Engineer: The target is large ribosomal subunit protein uL14 from Nautilia profundicola: MIQPFTRLKVADNSGAKEIMCIKVLGGSKRRYASVGDIIVASVKKALPNGKIKKGQVVKAVIVRTKKEVQRENGSLIRFDDNAAVIIDAKKEPIGTRIFGPIAREVRYEGFQKITSLAPEVL

The starting binder is a nanobody: QLQLVESGGGLVQAGGSMRLSCAASGFNDNTLVGWHRQAPGKQRELVAKILGDTPDVDDSVKGRFTISRDNTKNTVYLQMNSLKVEDTAVYYCAALDFRGYYLDEYWGQGTQVTVSS

Backbone model:
Amino acid sequence: MIQPFTRLKVADNSGAKEIMCIKVLGGSKRRYASVGDIIVASVKKALPNGKIKKGQVVKAVIVRTKKEVQRENGSLIRFDDNAAVIIDAKKEPIGTRIFGPIAREVRYEGFQKITSLAPEVL
Amino acid sequence: QLQLVESGGGLVQAGGSMRLSCAASGFNDNTLVGWHRQAPGKQRELVAKILGDTPDVDDSVKGRFTISRDNTKNTVYLQMNSLKVEDTAVYYCAALDFRGYYLDEYWGQGTQVTVSS
């Protein structure tokens, strides 16, 4: 489950490596975020010469979760990690490459460019 | 720099109650305070958090644990009722202090809670 204090892997080449969720967007009473949702997060690990710095507050879209996601056909999907992609104020990815598979729900939430950059959409 | 001091831990009988305190030099409305616990051989887990006056308690302890804040004492409390042996852990207070464009993160040293049968 993705909430404040949750740490996530960064699944792009933005320069950030690990982030920690500080706020779940999408409503004042929203407790958890899932694939395709946007979070506000703090950068916990970053490359030393990148444009994204440790301690920086960023927005990210969740692309993988360990928690199961139920699909319309009743099937369940889950991933081995929690991962997110860093986005700018216009909801565009900051990086140019996406690492690993991402959930198809990311496309349905309007992040088609992110899904087009991913090696696999599940 | 914010220093967090936990207190109130110790030994308690199963079914008993205990209140942990997390005191700081100053919390503000943008400070998110969380209580975490780590049992032997397990990963640290979030038990409860509070932002301003809005609490949120993990489902695993809902109905037994309550988190609250006393702004006059700059202290966040974790009230633990109906304690079980499985609640035995080191309890850590953490604070996330949002300061515009970046976040400061602070952790206490932890307080041991031991629940005996």

Where is the site?

Analyst: It spans strands and loops, with a hydrophobic patch at target Phe5, Met20 and Ile22, exposed backbone at Gly55 and Val57, and positive charges at Arg7, Arg31 and Lys44. All structures and binding effects here are predicted, not measured. Numbering is sequential along each chain and follows no antibody scheme.

Engineer: What does G34M in the binder's CDR1 do?

Analyst: It is predicted to be strongly deleterious. Gly34 only grazes target Phe5, and with methionine no reliable pose emerges, perhaps for lack of room.

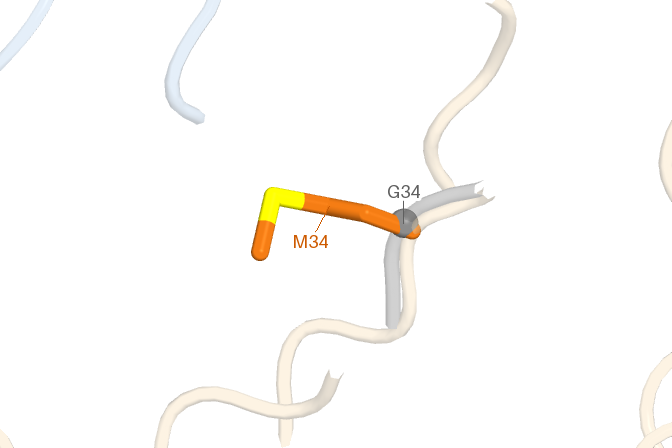
G34M is overlaid with the old side chain gray and the new orange; target residues, otherwise blue, are too distant to appear. Throughout, dashed lines are the polar contacts of just the one model drawn; the discussion ignores those that don't recur across predictions.

Engineer: And E105Q, in CDR3?

Analyst: Also strongly deleterious in the prediction. Glu105 forms salt bridges with target Arg7 and Lys44 and rests against Met20. Similarly sized but uncharged glutamine leaves the binder's placement uncertain, suggesting that the charge matters.

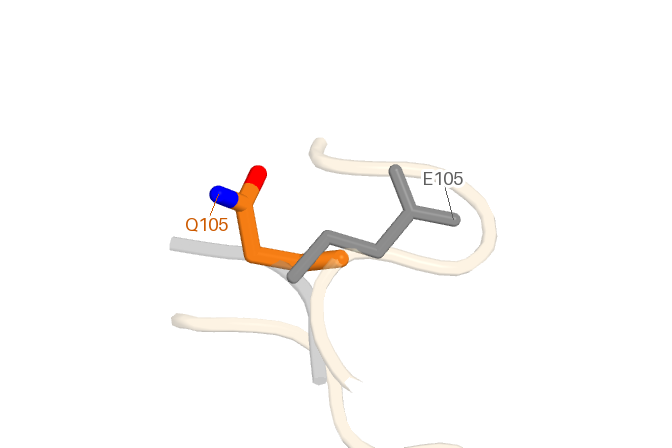
E105Q is overlaid, with no target residue in range.

Engineer: What about K49W in CDR2 with L96W and Y102F in CDR3?

Analyst: That candidate is predicted to be neutral, so the starting design stays. The binder docks differently: residue 49 trades target Gln3 and Pro4 for the hydrophobic patch, 96 moves from Phe5 and Met20 to Val57, and 102 leaves Gly55 and Gln56.

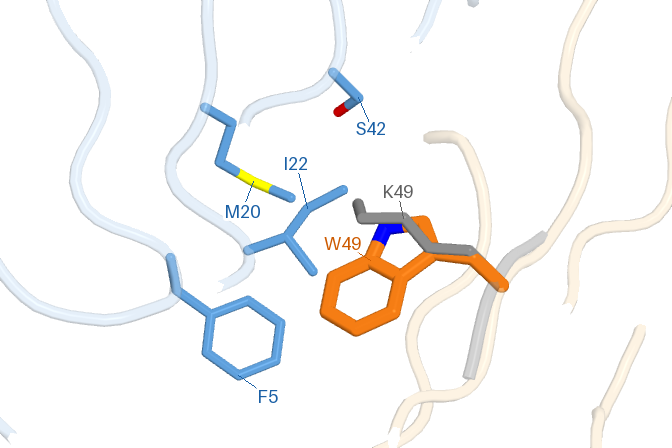
K49W is overlaid near target Phe5, Met20, Ile22 and Ser42.

Engineer: How does Y101N in CDR3 fare?

Analyst: It is predicted to be beneficial, giving the best design so far. Residue 101 keeps its backbone hydrogen bond with target Val57, which needs no aromatic ring. Binder Lys62 comes near the like-charged target Arg31. Neither observation explains the gain.

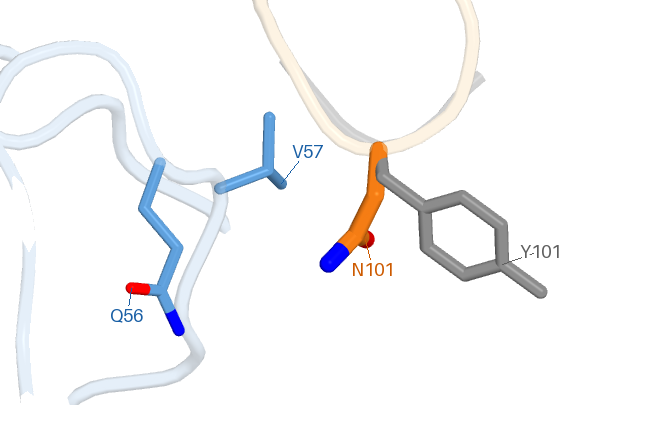
Y101N appears beside target Gln56 and Val57.

Engineer: Building on that, what about P55T in CDR2?

Analyst: The predicted effect is deleterious. Neither proline nor threonine touches the target consistently, and binder Asp56 gains packing against target Arg31, so the contacts leave the loss unexplained.

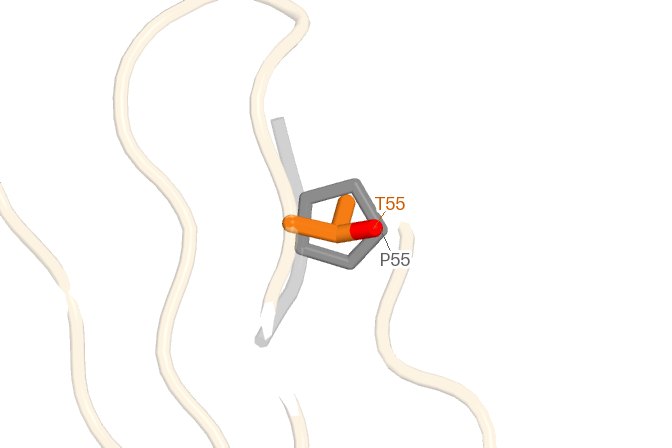
P55T is shown with no target residue nearby.

Engineer: And D56E in CDR2 with L96Y and Y102V?

Analyst: Together they are predicted to be strongly deleterious, with no dependable pose. The mutations alter Asp56's salt bridge to target Arg31 and the packing residues Leu96 and Tyr102, so none can be blamed alone.

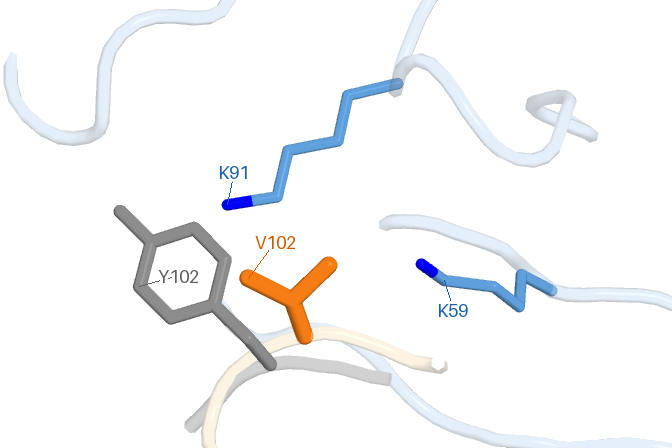
Y102V is overlaid near target Lys59 and Lys91.

Engineer: What of L51F in CDR2 with L96I and L103A in CDR3?

Analyst: This candidate is predicted to be beneficial and becomes the best design so far. Ile96 keeps target Phe5 and Met20 and adds Ile22. Ala103 gives up leucine's packing against Ile22 and Ser42 but retains the backbone hydrogen bond with Gly55. Residue 51 has no lasting contact either way. Branched isoleucine may fit the patch better, though its effect is not isolated.

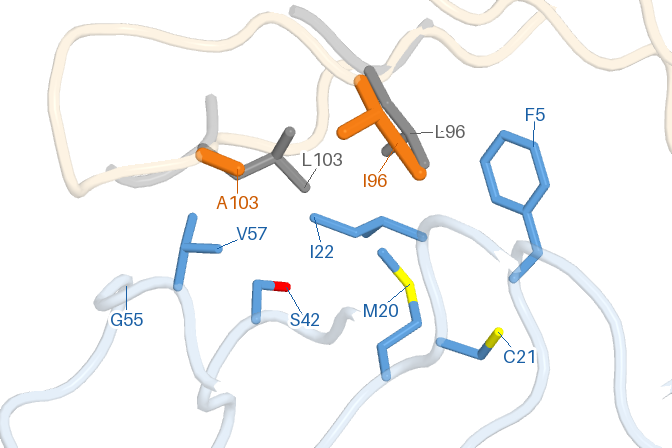
L103A and L96I appear with target Phe5, Met20, Ile22, Ser42 and Gly55.

Engineer: How about D53T and V57Y in CDR2 with F98I in CDR3?

Analyst: They are predicted to be beneficial, and all carry forward. Their contacts do not show why: binder residue 53 still has no stable partner, 57 keeps its backbone hydrogen bond to target Arg31, and 98 still lies against Ile22.

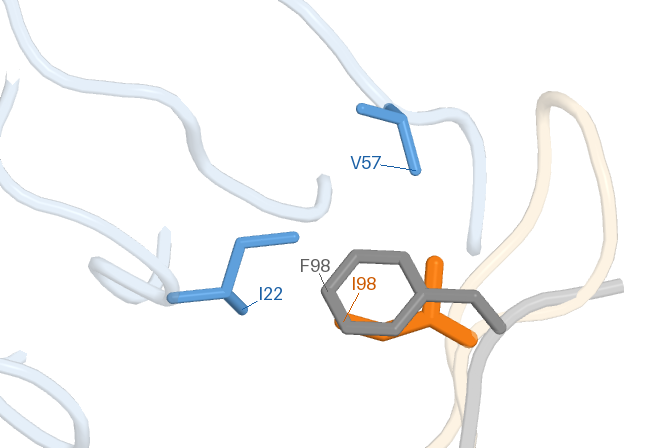
F98I appears beside target Ile22 and Val57.

Engineer: What happens with A103T, D104H and E105Y in CDR3?

Analyst: The prediction is deleterious. Thr103 adds hydrogen bonds to target Ser42 and Gly55, while residue 104 remains unengaged. Tyr105 packs against Phe5, Met20 and Lys44 but forfeits the salt bridges. Binder Leu32 shifts from target Pro4 to Ile22, and binder Leu46 and Lys49 lose target Gln3. These losses plausibly outweigh the additions.

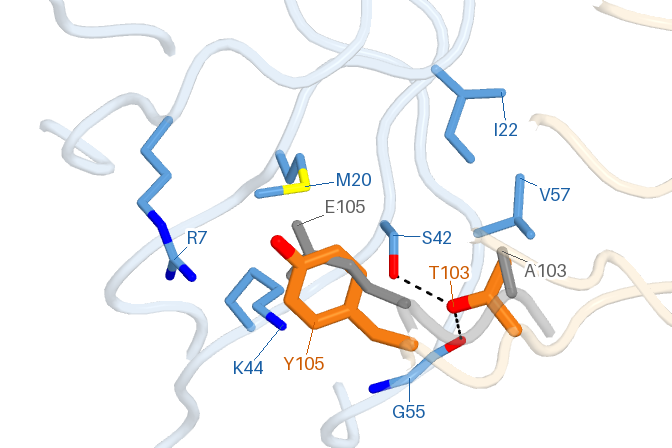
E105Y and A103T appear with target Arg7, Met20, Ser42, Lys44 and Gly55.

Engineer: And K49N with A95L and I96Q in CDR3?

Analyst: That set is predicted to be strongly deleterious, and the binder finds no convincing position. Lys49 normally hydrogen-bonds to target Gln3, whereas Ala95 has no regular contact. Polar glutamine may suit the hydrophobic patch poorly, but the causes cannot be separated.

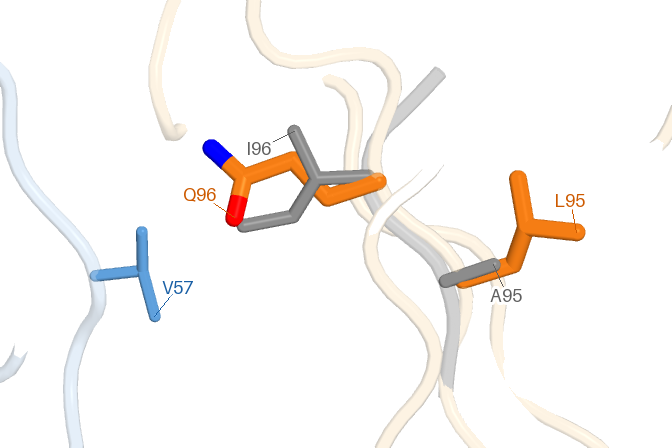
I96Q and A95L are overlaid near target Val57.

Engineer: What about K49I with A94Y and I96W in CDR3?

Analyst: Again the predicted effect is strongly deleterious, without a trustworthy pose. Ala94 and Ile96 both meet target Phe5, where large rings might crowd, and isoleucine's side chain cannot hydrogen-bond as Lys49's can.

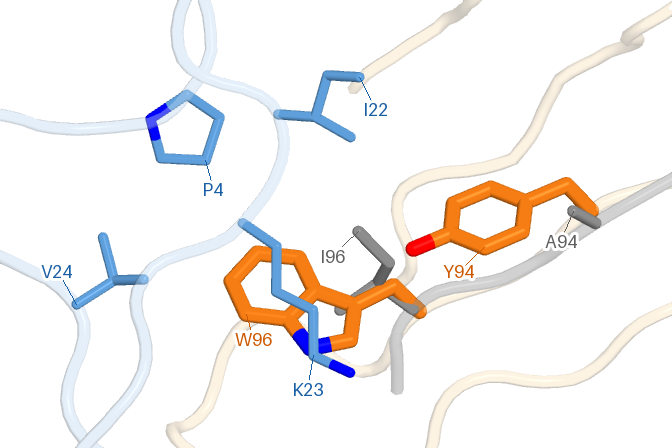
I96W and A94Y are overlaid near target Pro4, Ile22, Lys23 and Val24.

Engineer: How do I96L, N101G and A103V compare?

Analyst: They are predicted to be deleterious. These positions keep their contacts, and Val103 adds packing against target Ile22 and Ser42. However, binder Ile98 loses Ile22, Leu32 loses Pro4, and Lys49 loses its hydrogen bond to Gln3. Valine's bulk or glycine's flexibility might unsettle the fit.

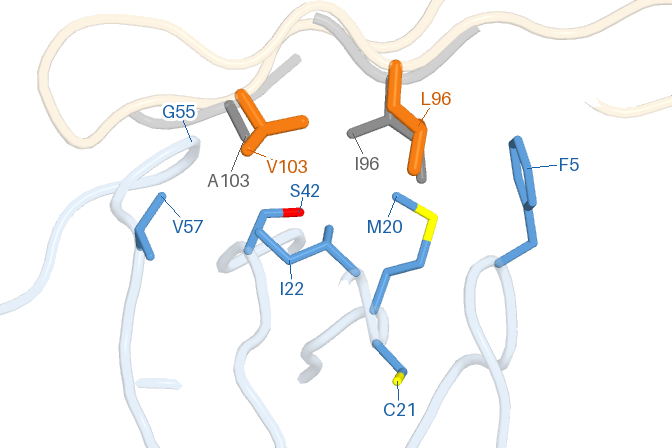
I96L and A103V appear with target Phe5, Met20, Ile22, Ser42 and Gly55.

Engineer: And Y102S alone?

Analyst: It is predicted to be deleterious. Tyr102 lies against target Gly55 and Gln56, whereas serine merely brushes Gly55 and Val57. The broad ring probably covers this strand better.

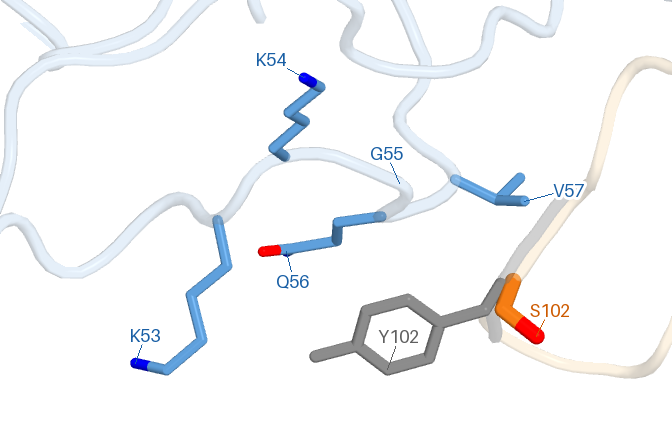
Y102S appears beside target Lys53 through Val57.

Engineer: What do D56Y, D104Y and E105R do?

Analyst: The combination is predicted to be strongly deleterious, leaving no settled pose. Asp104 has no persistent contact, but Asp56 pairs with target Arg31, and Glu105 with Arg7 and Lys44. Those acids are removed, and the new arginine may be repelled.

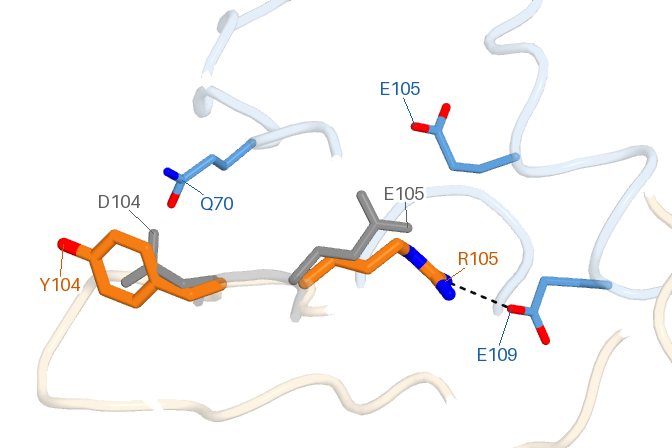
Binder E105R and D104Y are overlaid near the target's Gln70, Glu105 and Glu109.

Engineer: And A94F, I98M and A103Y?

Analyst: Strongly deleterious, by prediction. The binder sits differently: residue 94 loses target Phe5, 98 moves from Ile22 to Asn49 and Gly50, and 103 leaves Gly55 for the region around Asn13 and Lys17. The original arrangement may not accommodate the added rings.

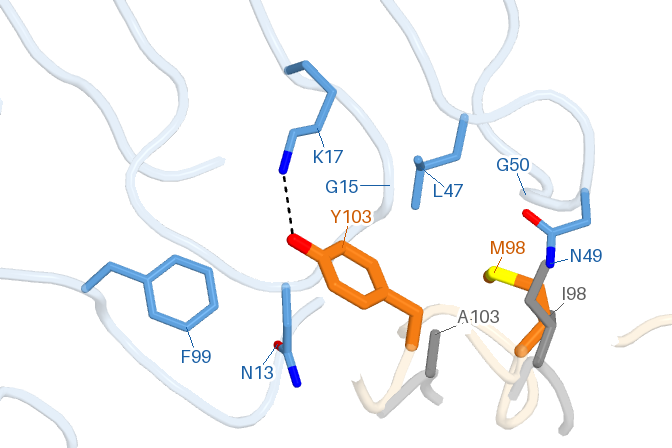
A103Y and I98M are overlaid near target Asn13, Lys17, Leu47, Asn49 and Gly50.

Engineer: What does G34M do in the best design so far?

Analyst: It is predicted to be strongly deleterious here too. Glycine's faint contact with target Phe5 gives way to an uncertain pose, supporting the idea that space is tight.

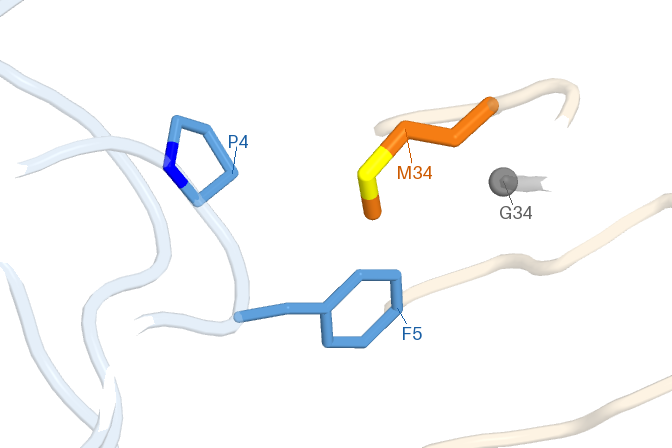
G34M appears beside target Pro4 and Phe5.

Engineer: How about L32T in CDR1 with I96M and Y102E?

Analyst: This candidate is predicted to be strongly deleterious, with no credible docking. Leu32 covers target Pro4 and Phe5, Ile96 the hydrophobic patch, and Tyr102 Gly55 and Gln56. The more polar threonine and glutamate may pack poorly, though methionine could contribute.

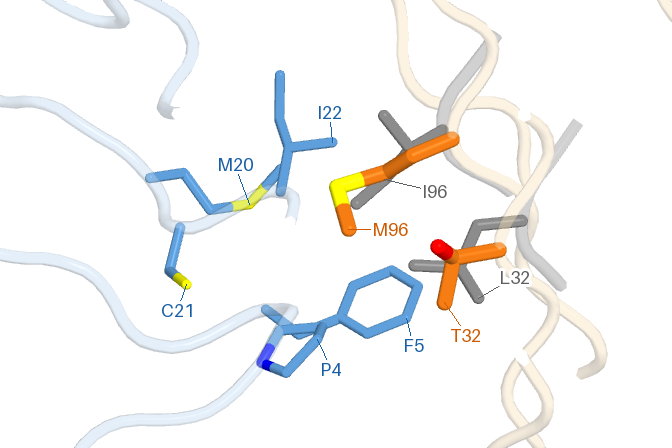
I96M and L32T appear with target Pro4, Phe5, Met20 and Ile22.

Engineer: Which design is best overall?

Analyst: The one carrying L51F, D53T, V57Y, L96I, F98I, Y101N and L103A: QLQLVESGGGLVQAGGSMRLSCAASGFNDNTLVGWHRQAPGKQRELVAKIFGTTPDYDDSVKGRFTISRDNTKNTVYLQMNSLKVEDTAVYYCAAIDIRGNYADEYWGQGTQVTVSS

Together these mutations are predicted to be strongly beneficial relative to the start, with moderate confidence in the modelled interface.

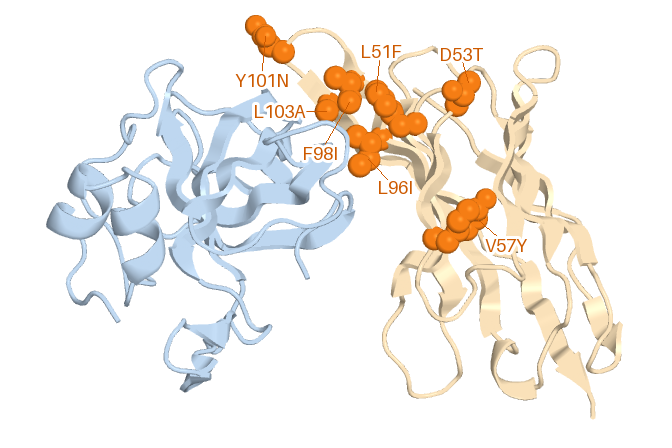
The final complex shows the target in pale blue, the binder in pale orange and the mutated side chains as orange spheres.

Engineer: What does this target want from a binder?

Analyst: The predictions favor compact, largely hydrophobic packing: binder Leu32, His36, Leu46, Ala94 and Ile96 around target Phe5, with Ile96 and Ile98 reaching Ile22. They favor acids facing the positive charges, especially binder Glu105 at target Arg7 and Lys44, and probably Asp56 at Arg31. Binder Lys49 supplies a hydrogen bond to target Gln3. Along target Gly55 to Val57, binder Asn101 and Ala103 pair through their backbones, so modest side chains suffice, while 102 prefers tyrosine to serine.

They disfavor methionine at binder position 34 and losing the charge at 105. Less certainly, because those mutations come in groups, they disfavor rings at 94, polar residues at 32 or 96, and added bulk at 103.